# A nanobody against a yippee-like protein, mutation by mutation

The starting design was a 119-residue nanobody (VHH) modeled against Protein yippee-like from Dimargaritaceae, where it lay across a set of loops and the neighboring strands.

Target sequence: MGMKHKVYMDPKAVYSCSHCETHFTVQSELVSKNFTGRHGAAYLFHTVANVYDGKPCERTMLTGDHIVCDLYCMGCMHIVGWKYIKAFTKTEKYKENKSILEISILNRPRK

Starting binder: EVQLVESGGGLVQPGGSLRLSCAASGRTSSIMRMGWFRQAPGQEREFVALIEWSDGSTDYSDSAKGRFTISRDNAKNTVYLQMNSLKPEDTGVYFCAAGTLRPKSRAYWGQGTQVTVSS

Predicted complex (target, then binder):
Amino acid sequence: MGMKHKVYMDPKAVYSCSHCETHFTVQSELVSKNFTGRHGAAYLFHTVANVYDGKPCERTMLTGDHIVCDLYCMGCMHIVGWKYIKAFTKTEKYKENKSILEISILNRPRK
Amino acid sequence: EVQLVESGGGLVQPGGSLRLSCAASGRTSSIMRMGWFRQAPGQEREFVALIEWSDGSTDYSDSAKGRFTISRDNAKNTVYLQMNSLKPEDTGVYFCAAGTLRPKSRAYWGQGTQVTVSS
């Protein structure tokens, strides 16, 4: 078994990897559901665990230029989203240091 | 199944160099990326470097950037980590990992190889 993650959470509150069930974050960390990734809907979170950051790259988005890094699942090494490092437009700065997870690769909390 | 075997660890003085190898065998055609991670005693395993299998592109952690280089030998399904300018804080067990294209699968991990940087 690989690295053991320290964050064990109530399954009703957890967002996890659809490939390997690694726990990423909880519902209380959700900032916004109003995002779009490469593969459909995406959610913005305050913090995400059990991922590693790729290299920072400048990306031009509909909302302006940003510096982001891809996020990789620690459990399966699949890309699961990105982290905002810098937003060059003042109205977009609330995104800095927050992370996007793409819904197509998430198990969402159970109801 | 993919099996990963690391080698090349050892004891080295600060400022020295080591080259780690990771040989992949088994169902290697599904590998999408490989990487190196490390774990010091009492610490969580941390990312060091990765290489994309499709285009050879690489990423590094901040602590590795400029000192470590990940590379691959396409013919041998082997990745390497060249570690230069080693520091005592680089001490730990270095693990090779392979992510695959198979759905519902976890990454494969090697057994680890010890790197000790000490005078």

All structures and outcomes here were computed rather than measured, so read every change in binding as a prediction. Residues are numbered sequentially along each chain, not by an antibody scheme.

The binder's M32 and R33 in CDR1, and A97 and A107 in CDR3, gathered around target M77. CDR3 also hydrogen-bonded to target C20, G75 and H78. Toward the strands, the binder's framework residues F37 and F47 rested against target Y52, while CDR2 reached target Y72, G54 and K55. Each round mutated the best design so far, called the parent sequence, and was judged against it.

## The CDRs around target M77 and H19

Round 1 made R33W+K104Q. The binder's R33 lay against target Y72 and M77 and hydrogen-bonded to the M77 backbone, while K104 grazed target S18 and H19. Once both were mutated, the binder was predicted to grip far more loosely than the parent sequence. No reliable pose emerged. A rigid indole may be unable to reproduce arginine's backbone bond, though the two mutations were not separated.

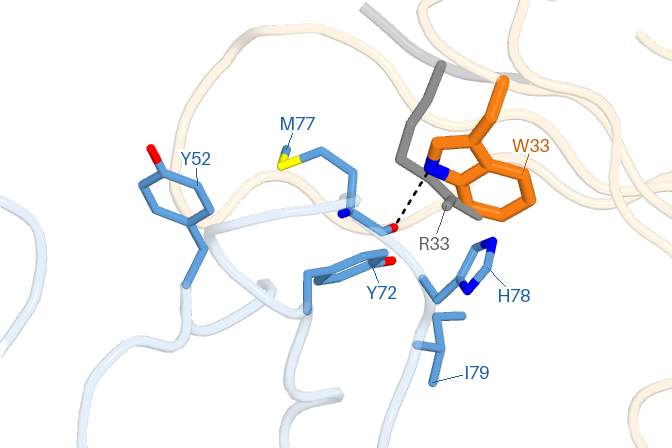
R33W, with the old side chain in gray, the new one in orange, and target Y52, Y72, M77, H78 and I79 in blue. Dashes in these pictures mark polar contacts in a single prediction; only those that persist from model to model count as bonds in the text.

Round 2 tried M32D+G99P. Binder M32 contacted target M77 and H78, and G99 brushed target C76 and M77. The pair yielded a far looser predicted binder that could not be placed with confidence. Aspartate may have put charge into a largely nonpolar contact, and proline may have distorted CDR3.

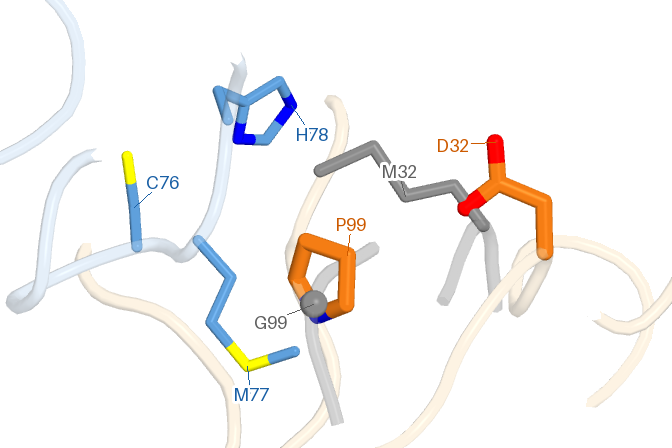
M32D+G99P beside target C76, M77 and H78.

Round 3 combined L50N+R106F. Binder L50 leaned on target Y72, while R106 hydrogen-bonded to the backbone of target C20 and contacted G75. With these mutations in place, predicted binding fell steeply, leaving no dependable pose. Phenylalanine's side chain cannot donate a hydrogen bond, which may account for some of the loss.

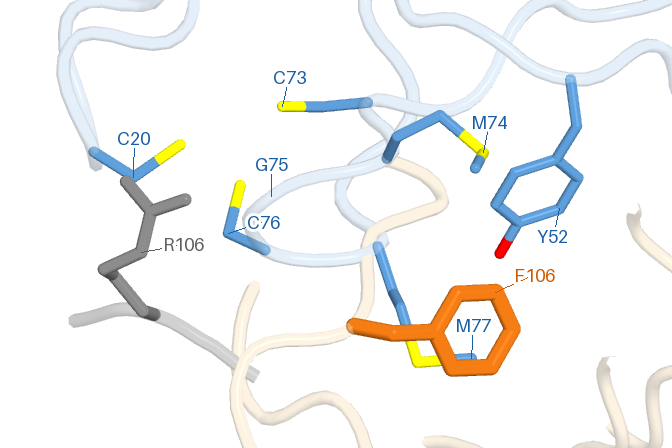
R106F laid onto the parent's pose, near target C20, M74, G75 and C76.

Round 4 changed that same arginine alone, as R106D. Introducing it greatly lowered predicted affinity, and the binder found no convincing position. Arginine's long, hydrogen-donating side chain probably suited the backbone oxygen of target C20, which a short, negative aspartate would tend to repel.

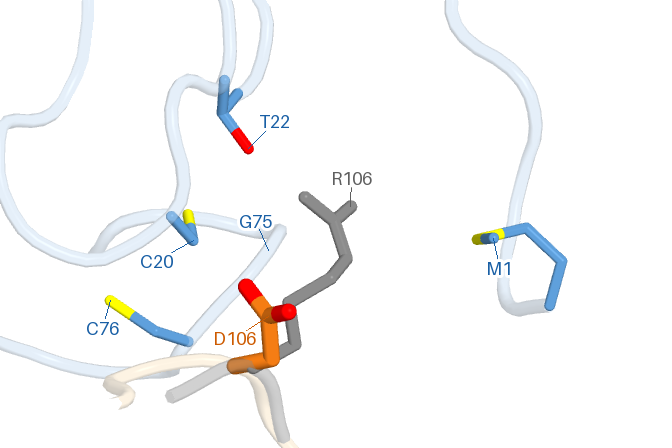
R106D laid onto the parent's pose, near target C20, T22, G75 and C76.

Round 5 made K104Y+S105Q. Binder K104 had only glancing contact with target S18 and H19, as did S105 with target H19, C20 and C76. Given these mutations, binding was expected to be diminished. Y104 settled against target H19 and formed a backbone-to-backbone hydrogen bond with it, while Q105 skimmed target H19 and C76. These contacts did not explain the decline.

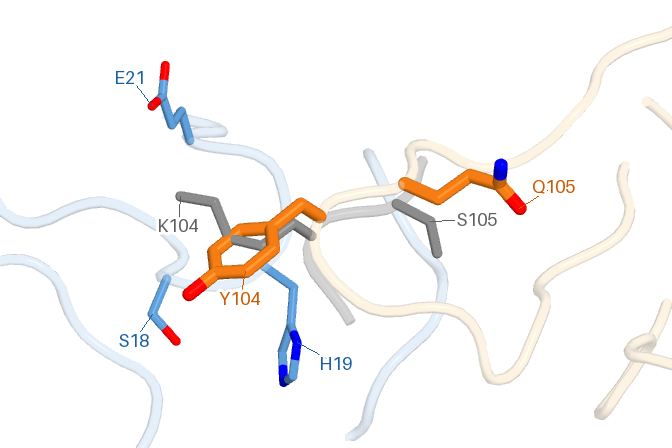
K104Y+S105Q beside target S18, H19 and E21.

Round 6 tried R33K+S105T, changing the arginine against target Y72 and M77 and the serine near target H19. In their presence, modeled binding appeared about the same, and the parent sequence was retained. K33 kept both the contact with target M77 and the bond to its backbone, although K33 and L50 no longer rested on target Y72. T105 made only light contact. This suggested that a long, positive hydrogen-bond donor at position 33 mattered more than covering Y72.

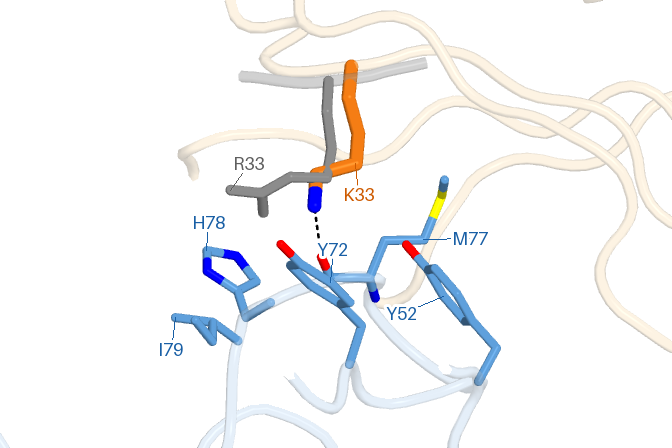
R33K among target Y52, Y72, M77, H78 and I79.

Round 7 made T100I, at a binder residue whose backbone hydrogen-bonded to target H78. Once it was made, the predicted grip was looser. The backbone bond survived, so the contacts offered no explanation. Threonine may have supported the loop's shape or suited a solvent-facing position better.

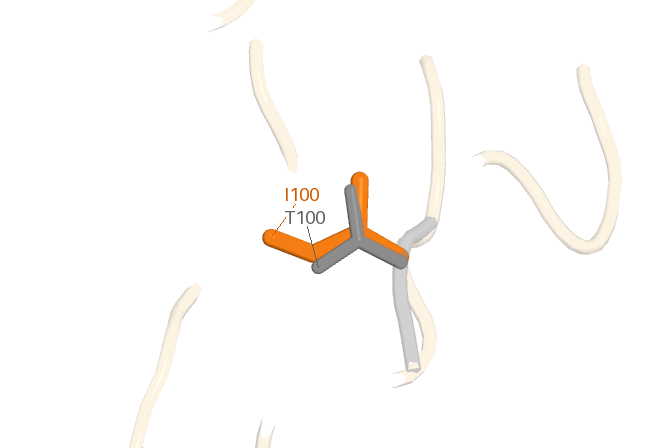
T100I, with no target residue close enough to be drawn.

Round 8 paired M32D+K104R, replacing the methionine against target M77 and H78 and the lysine near target S18 and H19. Together they yielded a far looser predicted binder with no trustworthy pose. Because K104R preserved the charge and M32D had also appeared in round 2, aspartate was the likelier cause, though it was never tested alone.

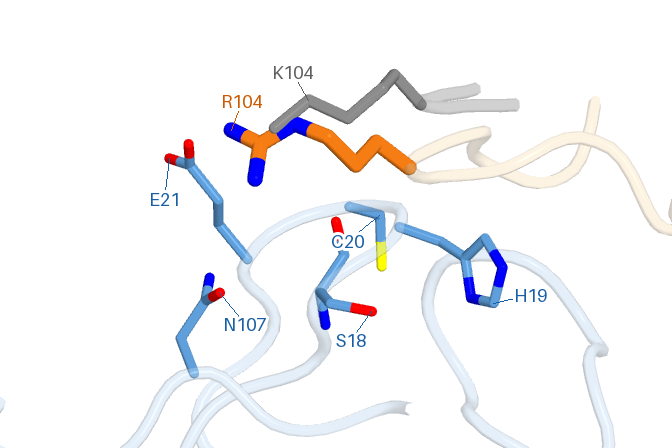
K104R laid onto the parent's pose, near target S18, H19, C20 and E21.

## CDR1 and CDR2 near target Y72

Round 9 made R33L+T58R. Binder R33 supplied the bond to the backbone of target M77, whereas T58 just reached target K55. With both in place, computed binding fell sharply and the pose was unresolved. Leucine's side chain cannot make the bond that arginine and lysine shared, a plausible reason for the drop.

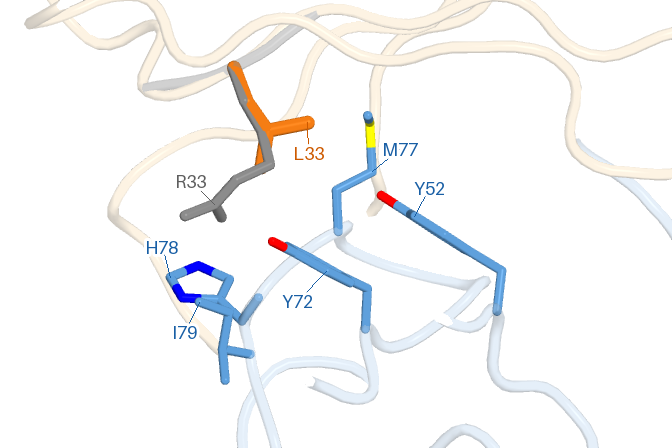
R33L laid onto the parent's pose, near target Y72, M77 and H78.

Round 10 tried R33L+L50I, altering both binder residues that leaned on target Y72. Introducing them greatly lowered predicted affinity, again without a credible pose. The recurrence of R33L pointed toward position 33, although isoleucine's branching could have contributed.

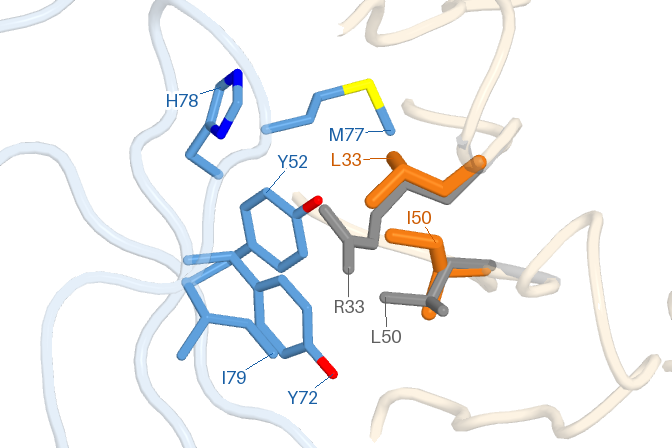
R33L+L50I laid onto the parent's pose, near target Y52, Y72 and M77.

## The glycines facing target C76 and M77

Round 11 made G35W, at a binder glycine in faint contact with target M77. Given this mutation, binding was expected to be greatly diminished, and no pose was convincing. A glycine that makes little contact can still provide room for its neighbors, and tryptophan probably overfilled that space.

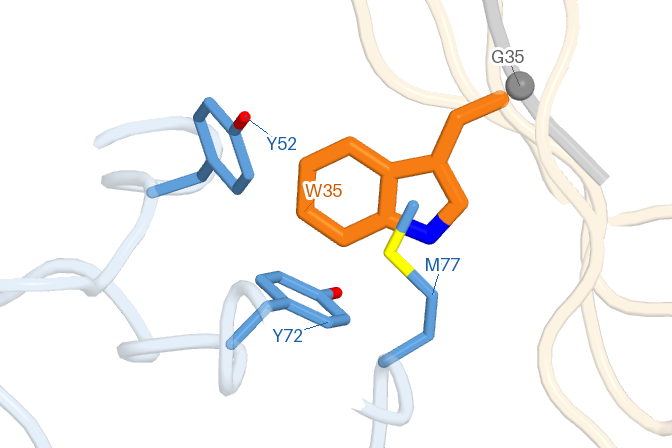
G35W beside target Y52, Y72 and M77.

Round 12 tried G99Y, at the binder glycine that brushed target C76 and M77. In its presence, modeled binding appeared far weaker, with no settled placement. The ring may have crowded the target loop, or CDR3 may have needed a backbone shape that favors glycine.

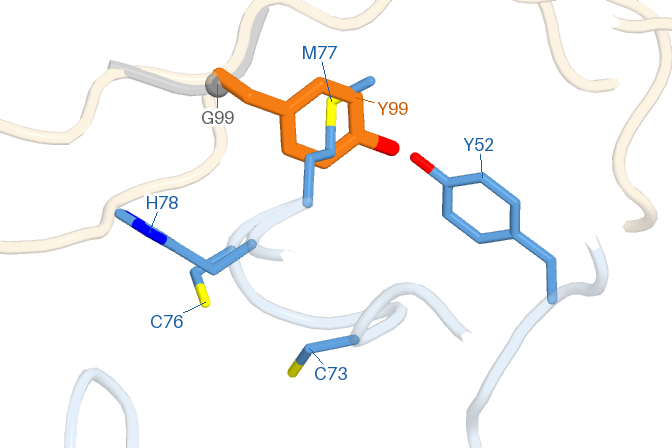
G99Y laid onto the parent's pose, near target C76, M77 and H78.

Round 13 combined G99D+R106N, changing that glycine and the arginine bonded to target C20. Once both were made, the binder was predicted to grip far more loosely and could not be reliably positioned. Either could have been responsible, since other single mutations at each position had been costly.

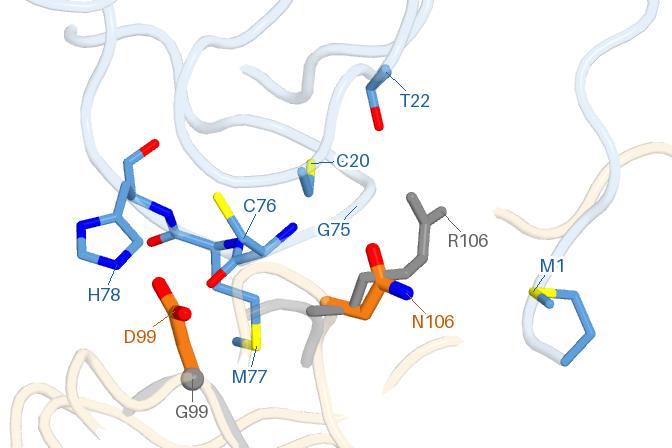
G99D+R106N laid onto the parent's pose, near target C20, G75, C76 and M77.

Round 14 made G99R alone, again beside target C76 and M77. It yielded a far looser predicted binder with no clear pose. Aromatic and flexible, charged replacements had now fared alike, suggesting a constraint of space or backbone geometry.

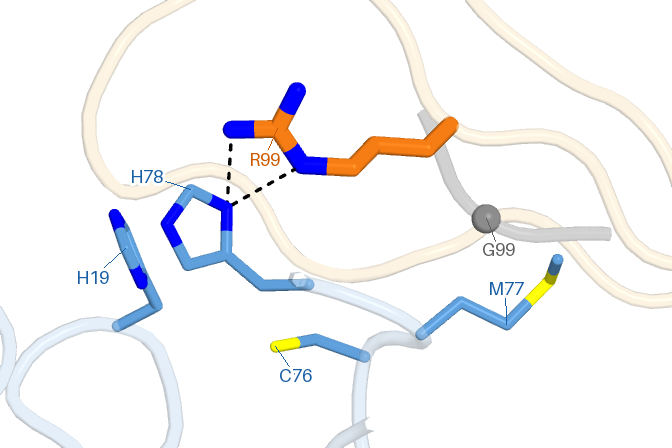
G99R beside target H19, C76, M77 and H78.

## The target strands and the adjoining loops

Round 15 introduced L50P, replacing the CDR2 leucine that rested on target Y72. With it in place, predicted binding rose, and this variant became the parent sequence. P50 gave up Y72 and only grazed target Y52, so its own contacts did not explain the gain. Proline may have constrained CDR2 or let the binder seat differently. In the new parent, binder K104 hydrogen-bonded to target S18 and H19.

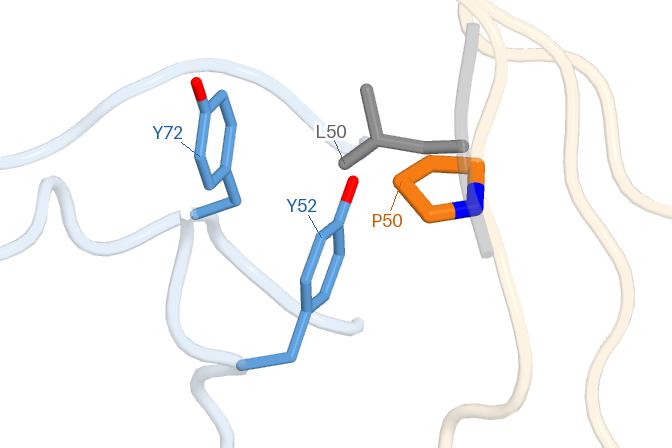
L50P beside target Y52 and Y72.

Round 16 added A97K+K104Q to that parent, in which A97 lightly touched target M77 and K104 made the bonds just described. Introducing the pair greatly lowered predicted affinity. K97 pressed against target C76 and M77, Q104 held no steady contact, and the pose shifted. Binder F47 and P103 gained target M74 and H78 respectively, but M32 lost target M77 and H78, and F37 lost target Y52. The long lysine may have displaced the binder, with the lost K104 bonds possibly adding to the cost.

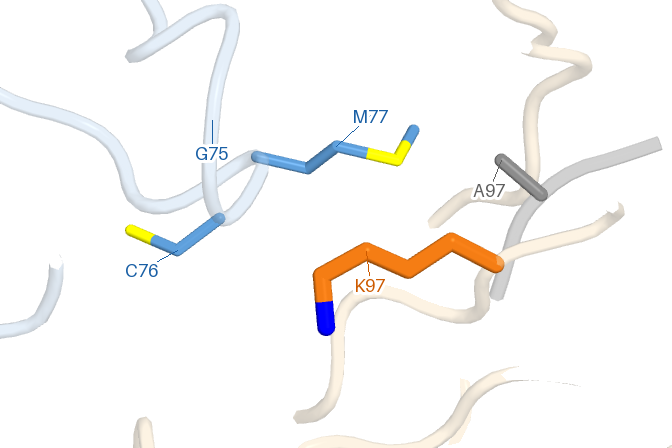
A97K beside target G75, C76 and M77.

Round 17 made T58V+D59W. The backbone of binder T58 hydrogen-bonded to target K55, while D59 lay against K55 and bonded to its backbone. Given these mutations, binding was expected to improve, and both joined L50P in the parent sequence. V58 had no steady target contact, but W59 lay along target G54, K55 and P56 and hydrogen-bonded to the backbone of D53 and G54. A flat indole plausibly suited this stretch, where glycine leaves the backbone accessible, though neither mutation was tested alone.

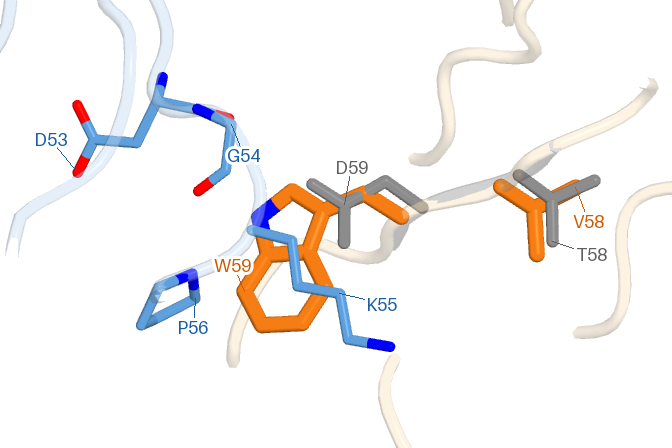
T58V+D59W beside target D53, G54, K55 and P56.

Round 18 tried R33L+E52R. Binder R33 still contacted target Y72 and bonded to the M77 backbone, while binder E52 skimmed Y72. In their presence, modeled binding appeared greatly diminished, with no reliable pose. Every variant carrying R33L had now fared this way, consistent with a need for that backbone bond, although the charge reversal may also have mattered.

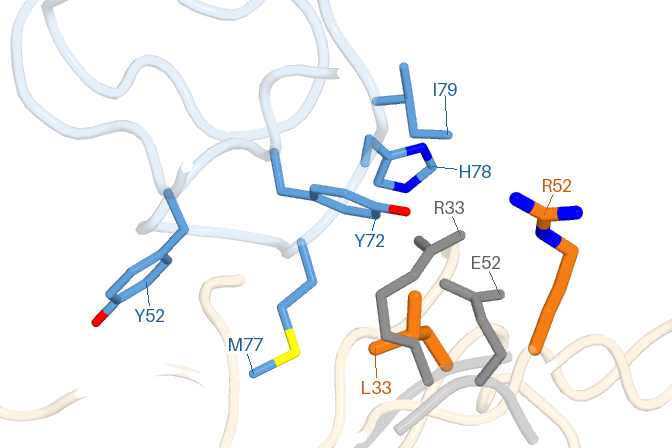
R33L+E52R among target Y52, Y72, M77, H78 and I79.

Round 19 made G35L+G99D, replacing the binder glycines that lightly touched target M77. Once both were made, the predicted grip was far looser. L35 met target Y52 and D99 met target M77 in a shifted pose. Binder R33 and S57 gained hydrogen bonds to target Y52 and K55 respectively, but R33 lost its hold on M77, and M32 left target H78. The added bulk probably pushed CDR1 out of position.

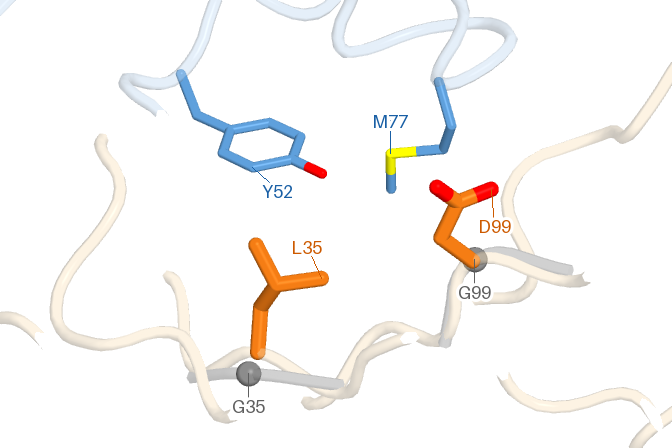
G35L+G99D near target Y52 and M77, with the old binder laid onto the new pose.

## The interface as a whole

The best design carried L50P+T58V+D59W. It was predicted to bind far better than the starting design, and its interface was modeled with moderate confidence.

Final binder: EVQLVESGGGLVQPGGSLRLSCAASGRTSSIMRMGWFRQAPGQEREFVAPIEWSDGSVWYSDSAKGRFTISRDNAKNTVYLQMNSLKPEDTGVYFCAAGTLRPKSRAYWGQGTQVTVSS

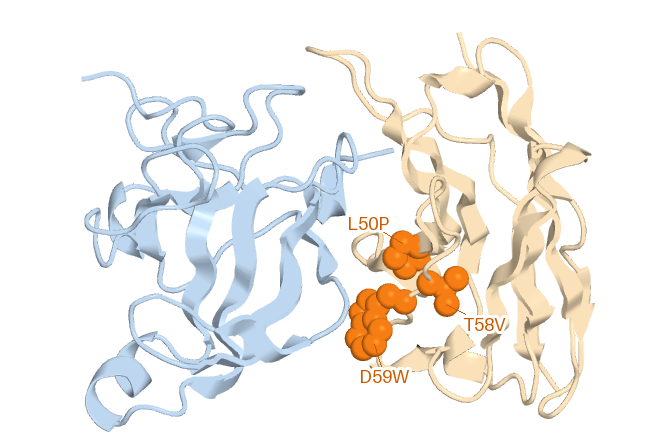
The final complex, with the target in pale blue, the binder in pale orange, and side chains that differ from the start as orange spheres.

The predictions favored a binder that enclosed target M77 with nonpolar residues (M32, F37 and A107) and hydrogen-bonded to the target's loop backbones. Binder position 33 suited a long, positive donor, arginine or lysine, reaching the M77 backbone, and position 106 suited arginine reaching target C20. Elsewhere in CDR3, threonine was preferred to isoleucine at 100, and K104 and S105 bonded to the target loop at S18 and H19.

Toward the strands, the favored binder set F37, F47 and P50 against target Y52. It paired V58 with a tryptophan at 59 that covered target G54 to P56.

The predictions argued against enlarging G35 or G99 and against removing the donor at 106. On the evidence of paired mutations only, they also disfavored hydrophobic replacements at 33, aspartate at 32 and lysine at 97. Added bulk was accommodated beside target G54, while around target M77 the predictions favored keeping the binder's small residues small.